Nanobody substitutions against a DUF6673 domain-containing protein

The target is a DUF6673 domain-containing protein from Ethanoligenens harbinense.

Target sequence: MEINGVTLDLDLDDMDKAEQVQKVIEGMQSKIEQVKETDDYVTGGRKVCRIVNDCFNQIFGTGTSEKIFEGMKLTPHIDAFVALGDAIKEQKEQQNAHMQSVCHKYSPNRTERRARKK

Starting nanobody, numbered sequentially rather than by an antibody scheme: QVQLVESGGGLVQAGGSLRLSCAASGSTVSGANMGWYRQAPGKQRELVAAILGFALTIYADSVKGRFTISRDNAKNTVYLQMNSLKPGDTAVYYCNLMTIAGGKMDTYWGQGTQVTVSS

Predicted structure:
Amino acid sequence: MEINGVTLDLDLDDMDKAEQVQKVIEGMQSKIEQVKETDDYVTGGRKVCRIVNDCFNQIFGTGTSEKIFEGMKLTPHIDAFVALGDAIKEQKEQQNAHMQSVCHKYSPNRTERRARKK
Amino acid sequence: QVQLVESGGGLVQAGGSLRLSCAASGSTVSGANMGWYRQAPGKQRELVAAILGFALTIYADSVKGRFTISRDNAKNTVYLQMNSLKPGDTAVYYCNLMTIAGGKMDTYWGQGTQVTVSS
């Protein structure tokens, strides 16, 4: 995926990467709960930017957020977060479509058992 | 199965008002990250307004003071109140829902509703 001209390597076919991403997302739930209804705009906005920065740095490596964001601009952080969600969904859909194509092409038939007798 | 259905679009004169609705099914809007985006022909989709988690609301500079995002948990619906509409607000408006739970990040988009503002 690419954000602000920076290429970010997201490969969820790698089960070690997929597990890492899952754990980062698990940690985000508790952080998002720290954004309080009583927070003013600036306080809440900074919390959101830090949550997104931490997410990208943990997934793509230390220093990533500094490459893709200019300071604490809230709208770009939200756009990037939504883009991450879209990218995760797109990889899952591509993997599912590939598996469905393989399963369709590899439809079991009666001759398949006979072909193994070599 | 999460579905988002936008409604409330239409044709309106400049200076008028519309209220868009995004009814969610298969997921709760309470505590969800939800937003309204818009896309005019030949342009990129842009954020209009968002409500993050329980409370934080965010607006694009072009709509601040004119648009209000709100949430009704009892109806499982998110609204966009659009006042003082301008021809430049003409676009297809899309609802987005993102959930973060159980180590999963899931995103959903509605099919959109057309808003046309005539001079």

All structures and binding effects here are computed, and confirming them would take experiments.

Design 1 puts M98->Y and M105->E into CDR3 of the starting nanobody, which serves as the template. Predicted affinity is much lower. Binder M98 rests on target F81 and V82, and binder M105 on target I25, F81, L84 and G85. The variant cannot be placed reliably, though a charge would plausibly be costly on this nonpolar patch.

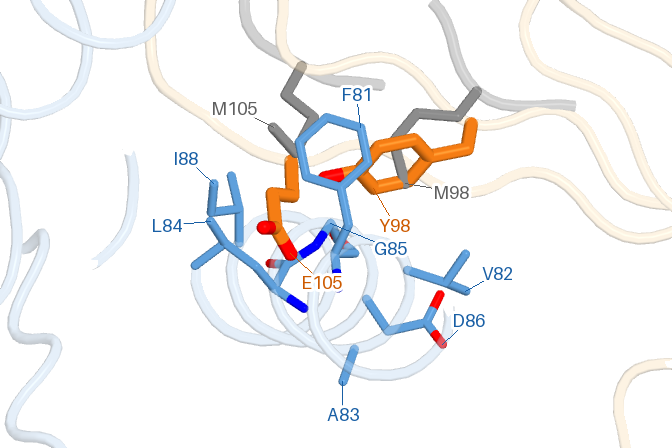
M105->E and M98->Y overlaid on the template pose near target F81, V82 and G85, with old side chains gray, new ones orange and target residues blue. These views use one predicted model apiece and draw its polar contacts as dashes; a bond that most other predictions lack is treated as absent in the text.

Design 2 combines M98->I, G102->I, G103->F and T107->A, and predicted affinity falls far below the template's. In the template, the binder backbone at G102 and T107 hydrogen-bonds to target Q29 and K89, respectively. No dependable complex emerges for the variant. Replacing two adjacent glycines with bulky residues may distort CDR3, but the four effects cannot be separated.

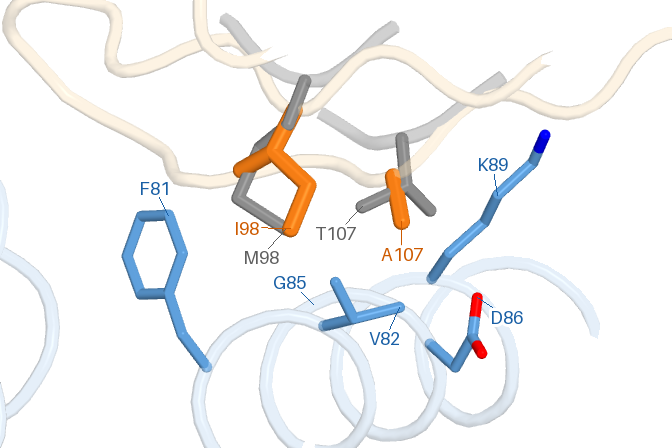
T107->A and M98->I beside target F81, V82, G85 and K89.

Design 3 carries L52->P, L56->R, G102->D and G103->P. The result is a much lower predicted affinity. The binder's CDR2 leucines both touch the target, L52 at target V48 and I78, and L56 at target Y41 and G44. The new binding mode is uncertain; the prolines could reshape both loops.

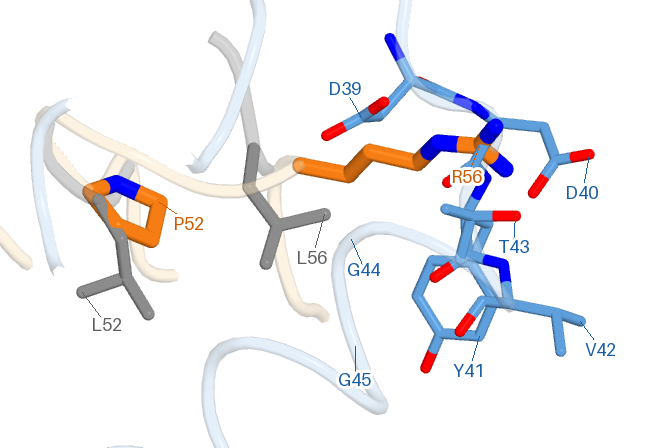
L56->R and L52->P laid onto the template pose near target D39, Y41 and G44.

With I58->L and I100->A, design 4 comes out far lower in predicted affinity. Binder I58 sits against target L74 and I78, and binder I100 against target I32 and F81. Alanine probably leaves part of that hydrophobic surface uncovered, although without a trustworthy pose the change of shape at 58 cannot be dismissed.

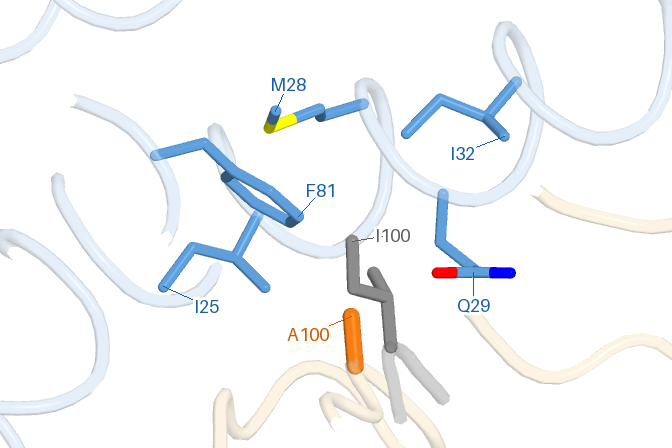
I100->A with target M28, I32 and F81.

Design 5 makes the single substitution L56->N, and predicted affinity is essentially unchanged. The leucine's packing against target Y41 and G44 gives way to glancing contact with those residues and the acidic loop residues E37, D39 and D40. This suggests that leucine contributes little here. The template is kept.

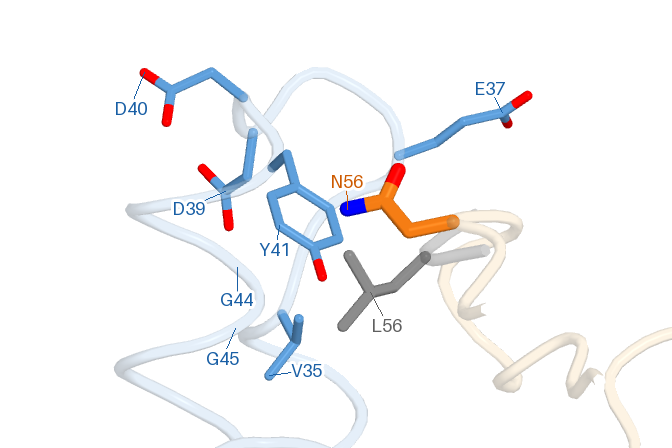
L56->N among target E37, D39, Y41 and G44.

Design 6 introduces N96->Y, I100->D, D106->E and T107->A. Predicted affinity is lower. Binder N96 and D106 only graze the target in the template, whereas I100 and T107 make close contacts. The variant's placement is unresolved, but an aspartate would be expected to suit target I32 and F81 poorly.

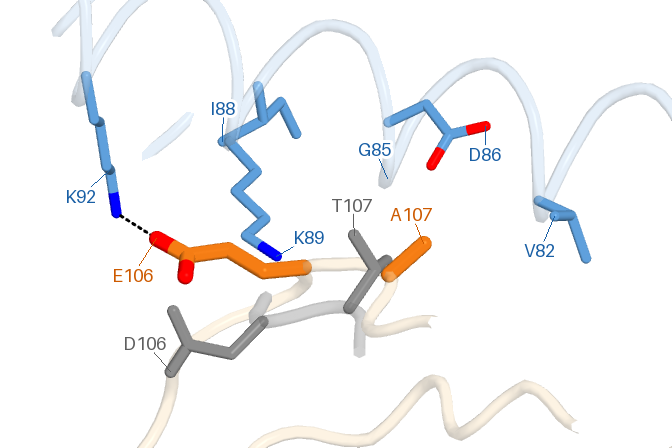
T107->A and D106->E near target G85, K89 and K92.

For design 7, the substitutions are L52->P, I58->L, I100->L and G102->L, and predicted affinity is sharply lower. The first three alter side chains that lie against the target's hydrophobic helical surface, including I78 and F81. All remain nonpolar, so shape or backbone geometry may be the difficulty, though there is no reliable model to show it.

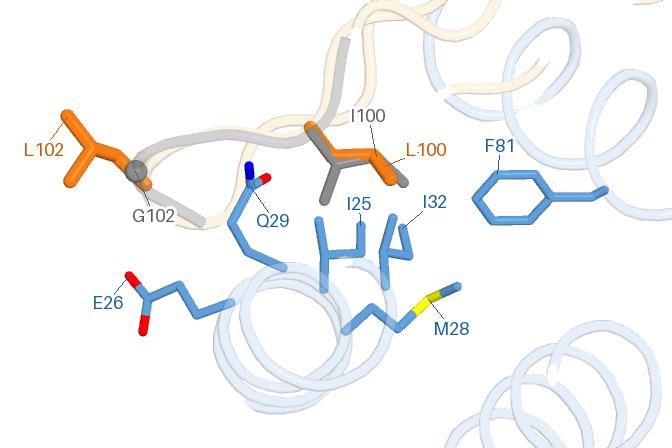
I100->L and G102->L beside target Q29, I32 and F81.

Design 8 brings together L56->I, I58->R, A101->P and D106->E. Its predicted affinity is much lower. Arginine puts a charge where binder I58 meets target L74 and I78, and proline constrains CDR3 near target Q29. Either could matter, but the variant finds no convincing position on the target.

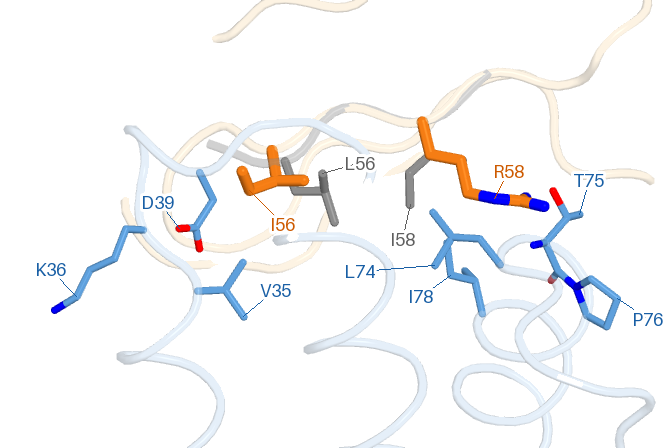
L56->I and I58->R superimposed on the template pose near target V35, L74 and I78.

A55->G, T57->I, A101->S and M105->R make up design 9, for which predicted affinity is far lower. Binder A55 leans on target E37, while binder T57 and A101 are peripheral. The new contacts cannot be assigned. As in design 1, a charged residue replaces the methionine facing target I25 and F81, making that substitution a reasonable suspect.

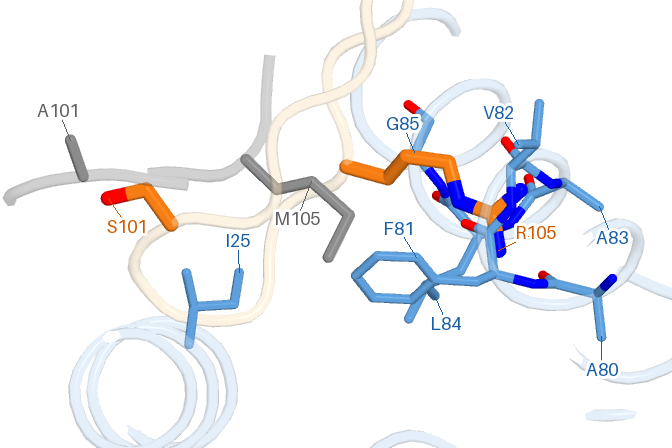
M105->R and A101->S overlaid on the template pose near target I25, F81 and L84.

Design 10 pairs N96->S with I100->L. Predicted affinity is lower than the template's. Serine loses the asparagine's faint contact with target V82, and leucine keeps target F81 but no longer packs against I32. Elsewhere, binder L56 trades target Y41 for V35, and binder G102 loses its hydrogen bond to target Q29. Isoleucine's branching may fit position 100 better, though the pair does not isolate it.

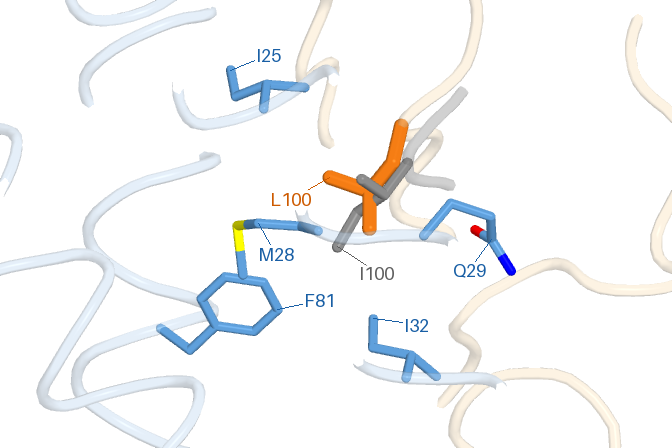
I100->L with target Q29, I32 and F81.

Design 11 tests G102->L alone in CDR3, and predicted affinity is higher. The backbone hydrogen bond to target Q29 persists, and the leucine adds no packing of its own. The differences appear in CDR2, where binder F54 gains packing and a backbone-to-backbone hydrogen bond with target K36, while binder L52 leaves target V48. Local contacts do not explain the gain, which may reflect a shift in how the nanobody sits. This design becomes the template.

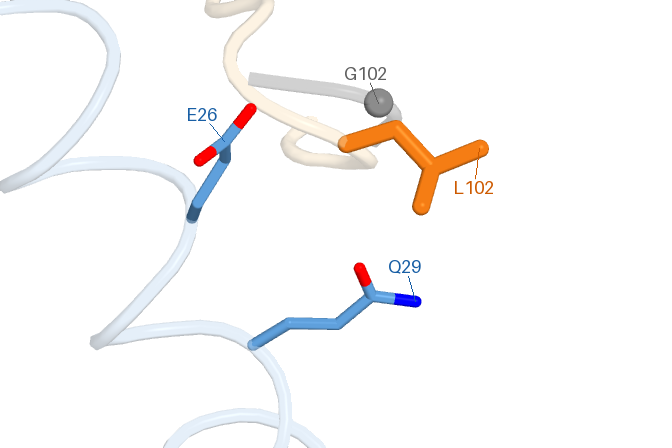
G102->L next to target E26 and Q29.

Design 12 adds F54->W and I100->Y. Against the new template, predicted affinity is much lower. Binder F54 lies along target K36 and E37, and binder I100 against target I32 and F81. The larger rings may crowd these sites, but the modelled complex is too uncertain to tell.

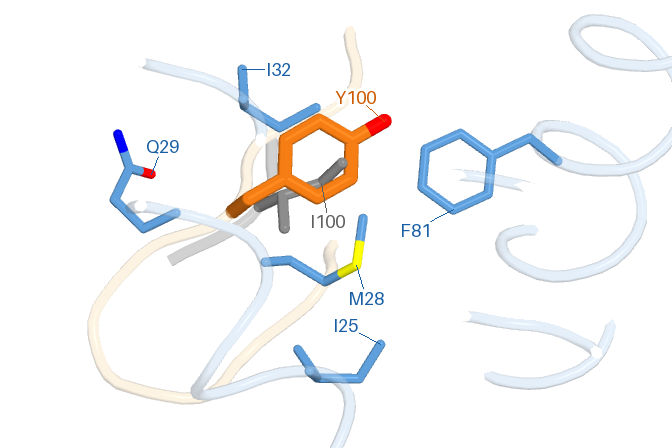
I100->Y near target M28, I32 and F81.

Design 13 applies G53->A, F54->L, L56->F and N96->F, giving higher predicted affinity. Binder F56 keeps target Y41 and G44 and also reaches V35, G45 and V48. Glycines leave a helix surface open, which plausibly suits a flat ring. Binder F96 packs against target V82, which asparagine only brushed. Binder Y37, in the framework, gains a hydrogen bond to target D79, and binder L52 regains target V48.

There are losses too: binder L54 has no stable contact, I100 releases target I32, and L102 loses its bond to target Q29. Binder A53 merely skims the target. The two new phenylalanines are the likeliest contributors, though neither is tested alone. All four substitutions pass into the template.

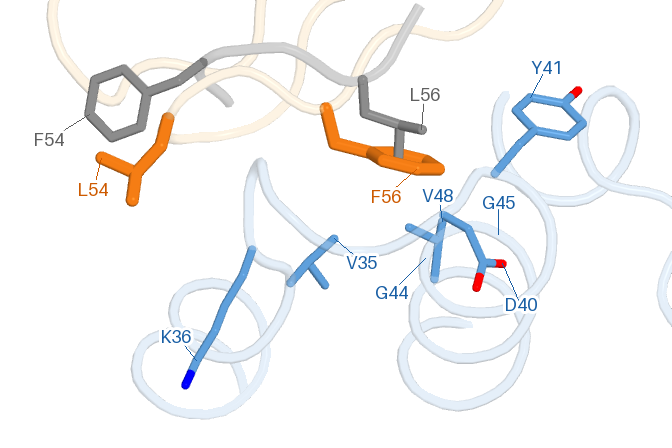
L56->F and F54->L with target V35, K36, Y41, G44, G45 and V48.

In design 14, F56->L and L102->I leave predicted affinity far lower. Leucine at 56 retains only target Y41 and G44, giving up V35, G45 and V48, while binder position 102 remains marginal. Binder M105 also loses target I88, and binder D106 loses a salt bridge to target K92. New packing by binder L52, L54 and I100 apparently does not compensate. The result is consistent with a useful ring at 56.

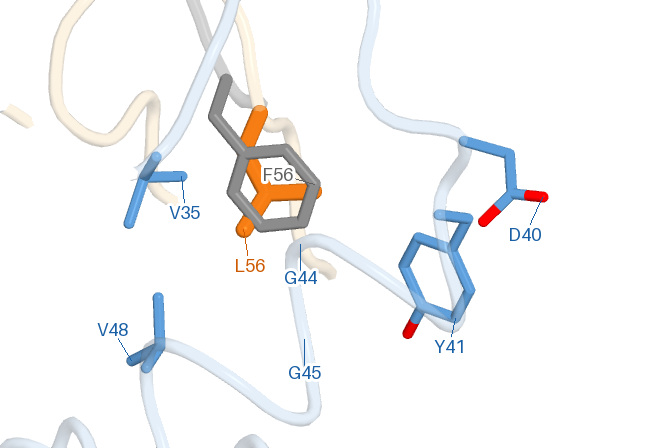
F56->L beside target V35, Y41, G44 and V48.

Design 15 contains A55->G, F56->L, M105->R and T107->D. Predicted affinity drops steeply. In the template, binder M105 nestles among target I25, M28, F81, L84, G85 and I88, an unpromising setting for arginine. The ring at 56 is also removed, and the new aspartate could be repelled by target D86. These remain inferences, since no credible pose is obtained.

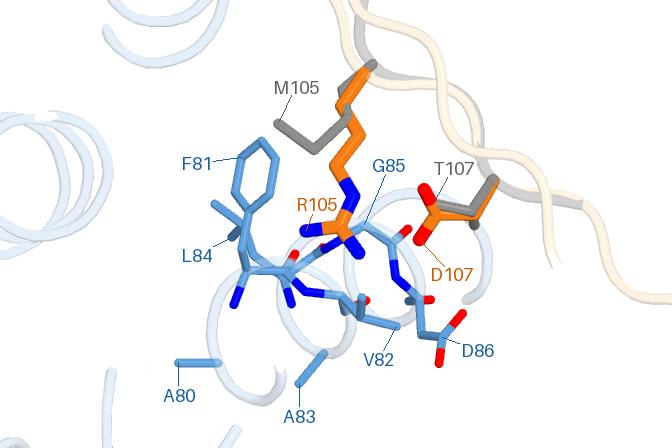
M105->R and T107->D laid onto the template pose near target F81, G85 and D86.

Design 16 makes L102->G and T107->Q, and predicted affinity rises. Glutamine preserves the threonine's packing on target G85 and its backbone hydrogen bond to target K89. The longer amide side chain also lies against target V82 and hydrogen-bonds to that residue's backbone and to target D86. The restored glycine hardly touches the target, like the leucine it replaces.

In CDR1, the backbone of binder G31 gains a hydrogen bond to target Q29, and binder N33 meets target I32. Binder L52 moves from target V48 to V35, while binder M98 and M105 lose target V82 and L84, respectively. Glutamine's added bonds are the most direct explanation, though glycine may help the loop settle. Both substitutions enter the template.

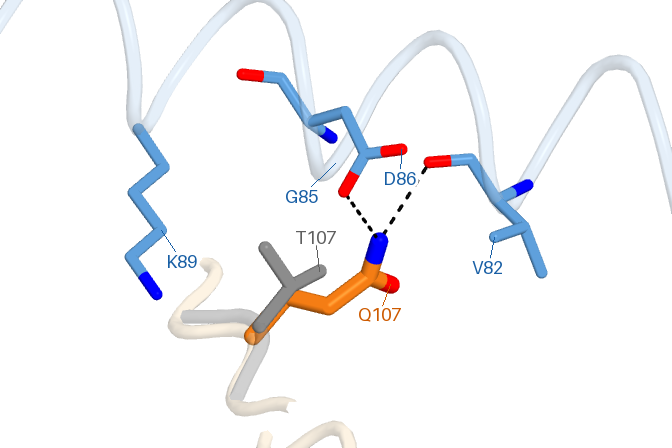
T107->Q with target V82, G85, D86 and K89.

Design 17 has L54->V and G102->P. Its predicted affinity is lower. In this template, binder L54 packs against target E33 and K36 and shares a backbone hydrogen bond with target E37. The shorter valine keeps only a light touch on E37, which may account for the decline. Proline, like glycine, just grazes target E26. Nearby, binder L52 and F56 gain target V48 but lose V35 and K36, respectively.

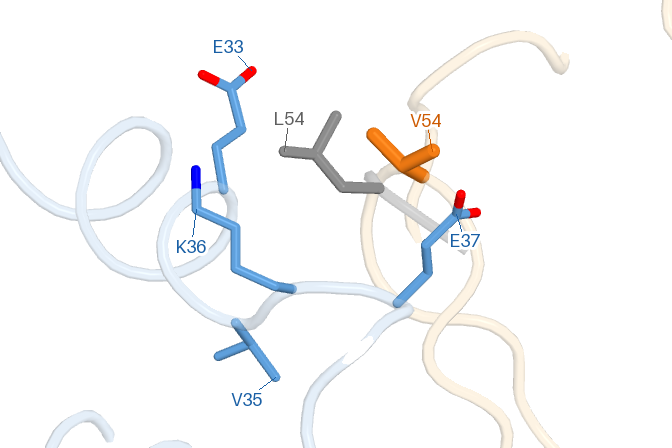
L54->V alongside target E33, K36 and E37.

Design 18 changes only M105->N, and predicted affinity is much lower. Methionine spans target I25, F81, G85 and I88, whereas the asparagine variant has no well-defined binding mode. The loss here belongs to one substitution, and a short polar side chain probably cannot fill this hydrophobic site.

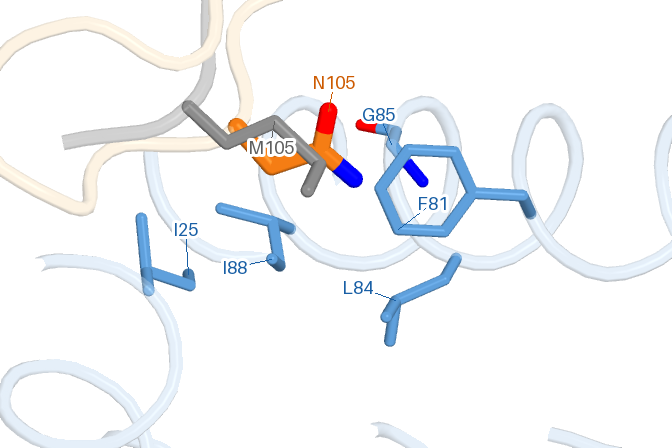
M105->N overlaid on the template pose near target I25, F81, G85 and I88.

The best design overall is design 16, with a confidently modelled interface and far higher predicted affinity than the start. It carries G53->A, F54->L, L56->F, N96->F and T107->Q, with position 102 back at glycine.

Final sequence: QVQLVESGGGLVQAGGSLRLSCAASGSTVSGANMGWYRQAPGKQRELVAAILALAFTIYADSVKGRFTISRDNAKNTVYLQMNSLKPGDTAVYYCFLMTIAGGKMDQYWGQGTQVTVSS

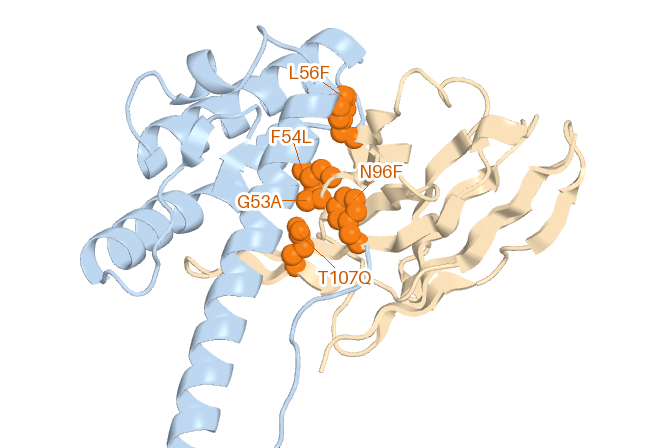
The whole final complex, with the target pale blue, the binder pale orange and side chains that differ from the start as orange spheres.

The predictions favor a binder whose CDR3 covers the target's helices with nonpolar side chains: M105 against target I25, F81 and I88, I100 and M98 against target F81, and F96 against target V82. The evidence is clearest for methionine at 105. In CDR2 they favor an aromatic ring at 56 over target V35, Y41 and G44, leucine at 54 along target K36, and isoleucine at 58 against target L74 and I78. Polar contacts border this surface, with binder Q107 bonding to target V82, D86 and K89, binder D106 pairing with target K92, and the binder's framework Y37, R45 and W109 engaging target D79 or D86.

The predictions disfavor charged or short polar residues at binder position 105. Designs that replace I100 or I58, or put proline into CDR2 or CDR3, also consistently have lower predicted affinity, although those substitutions always come with others.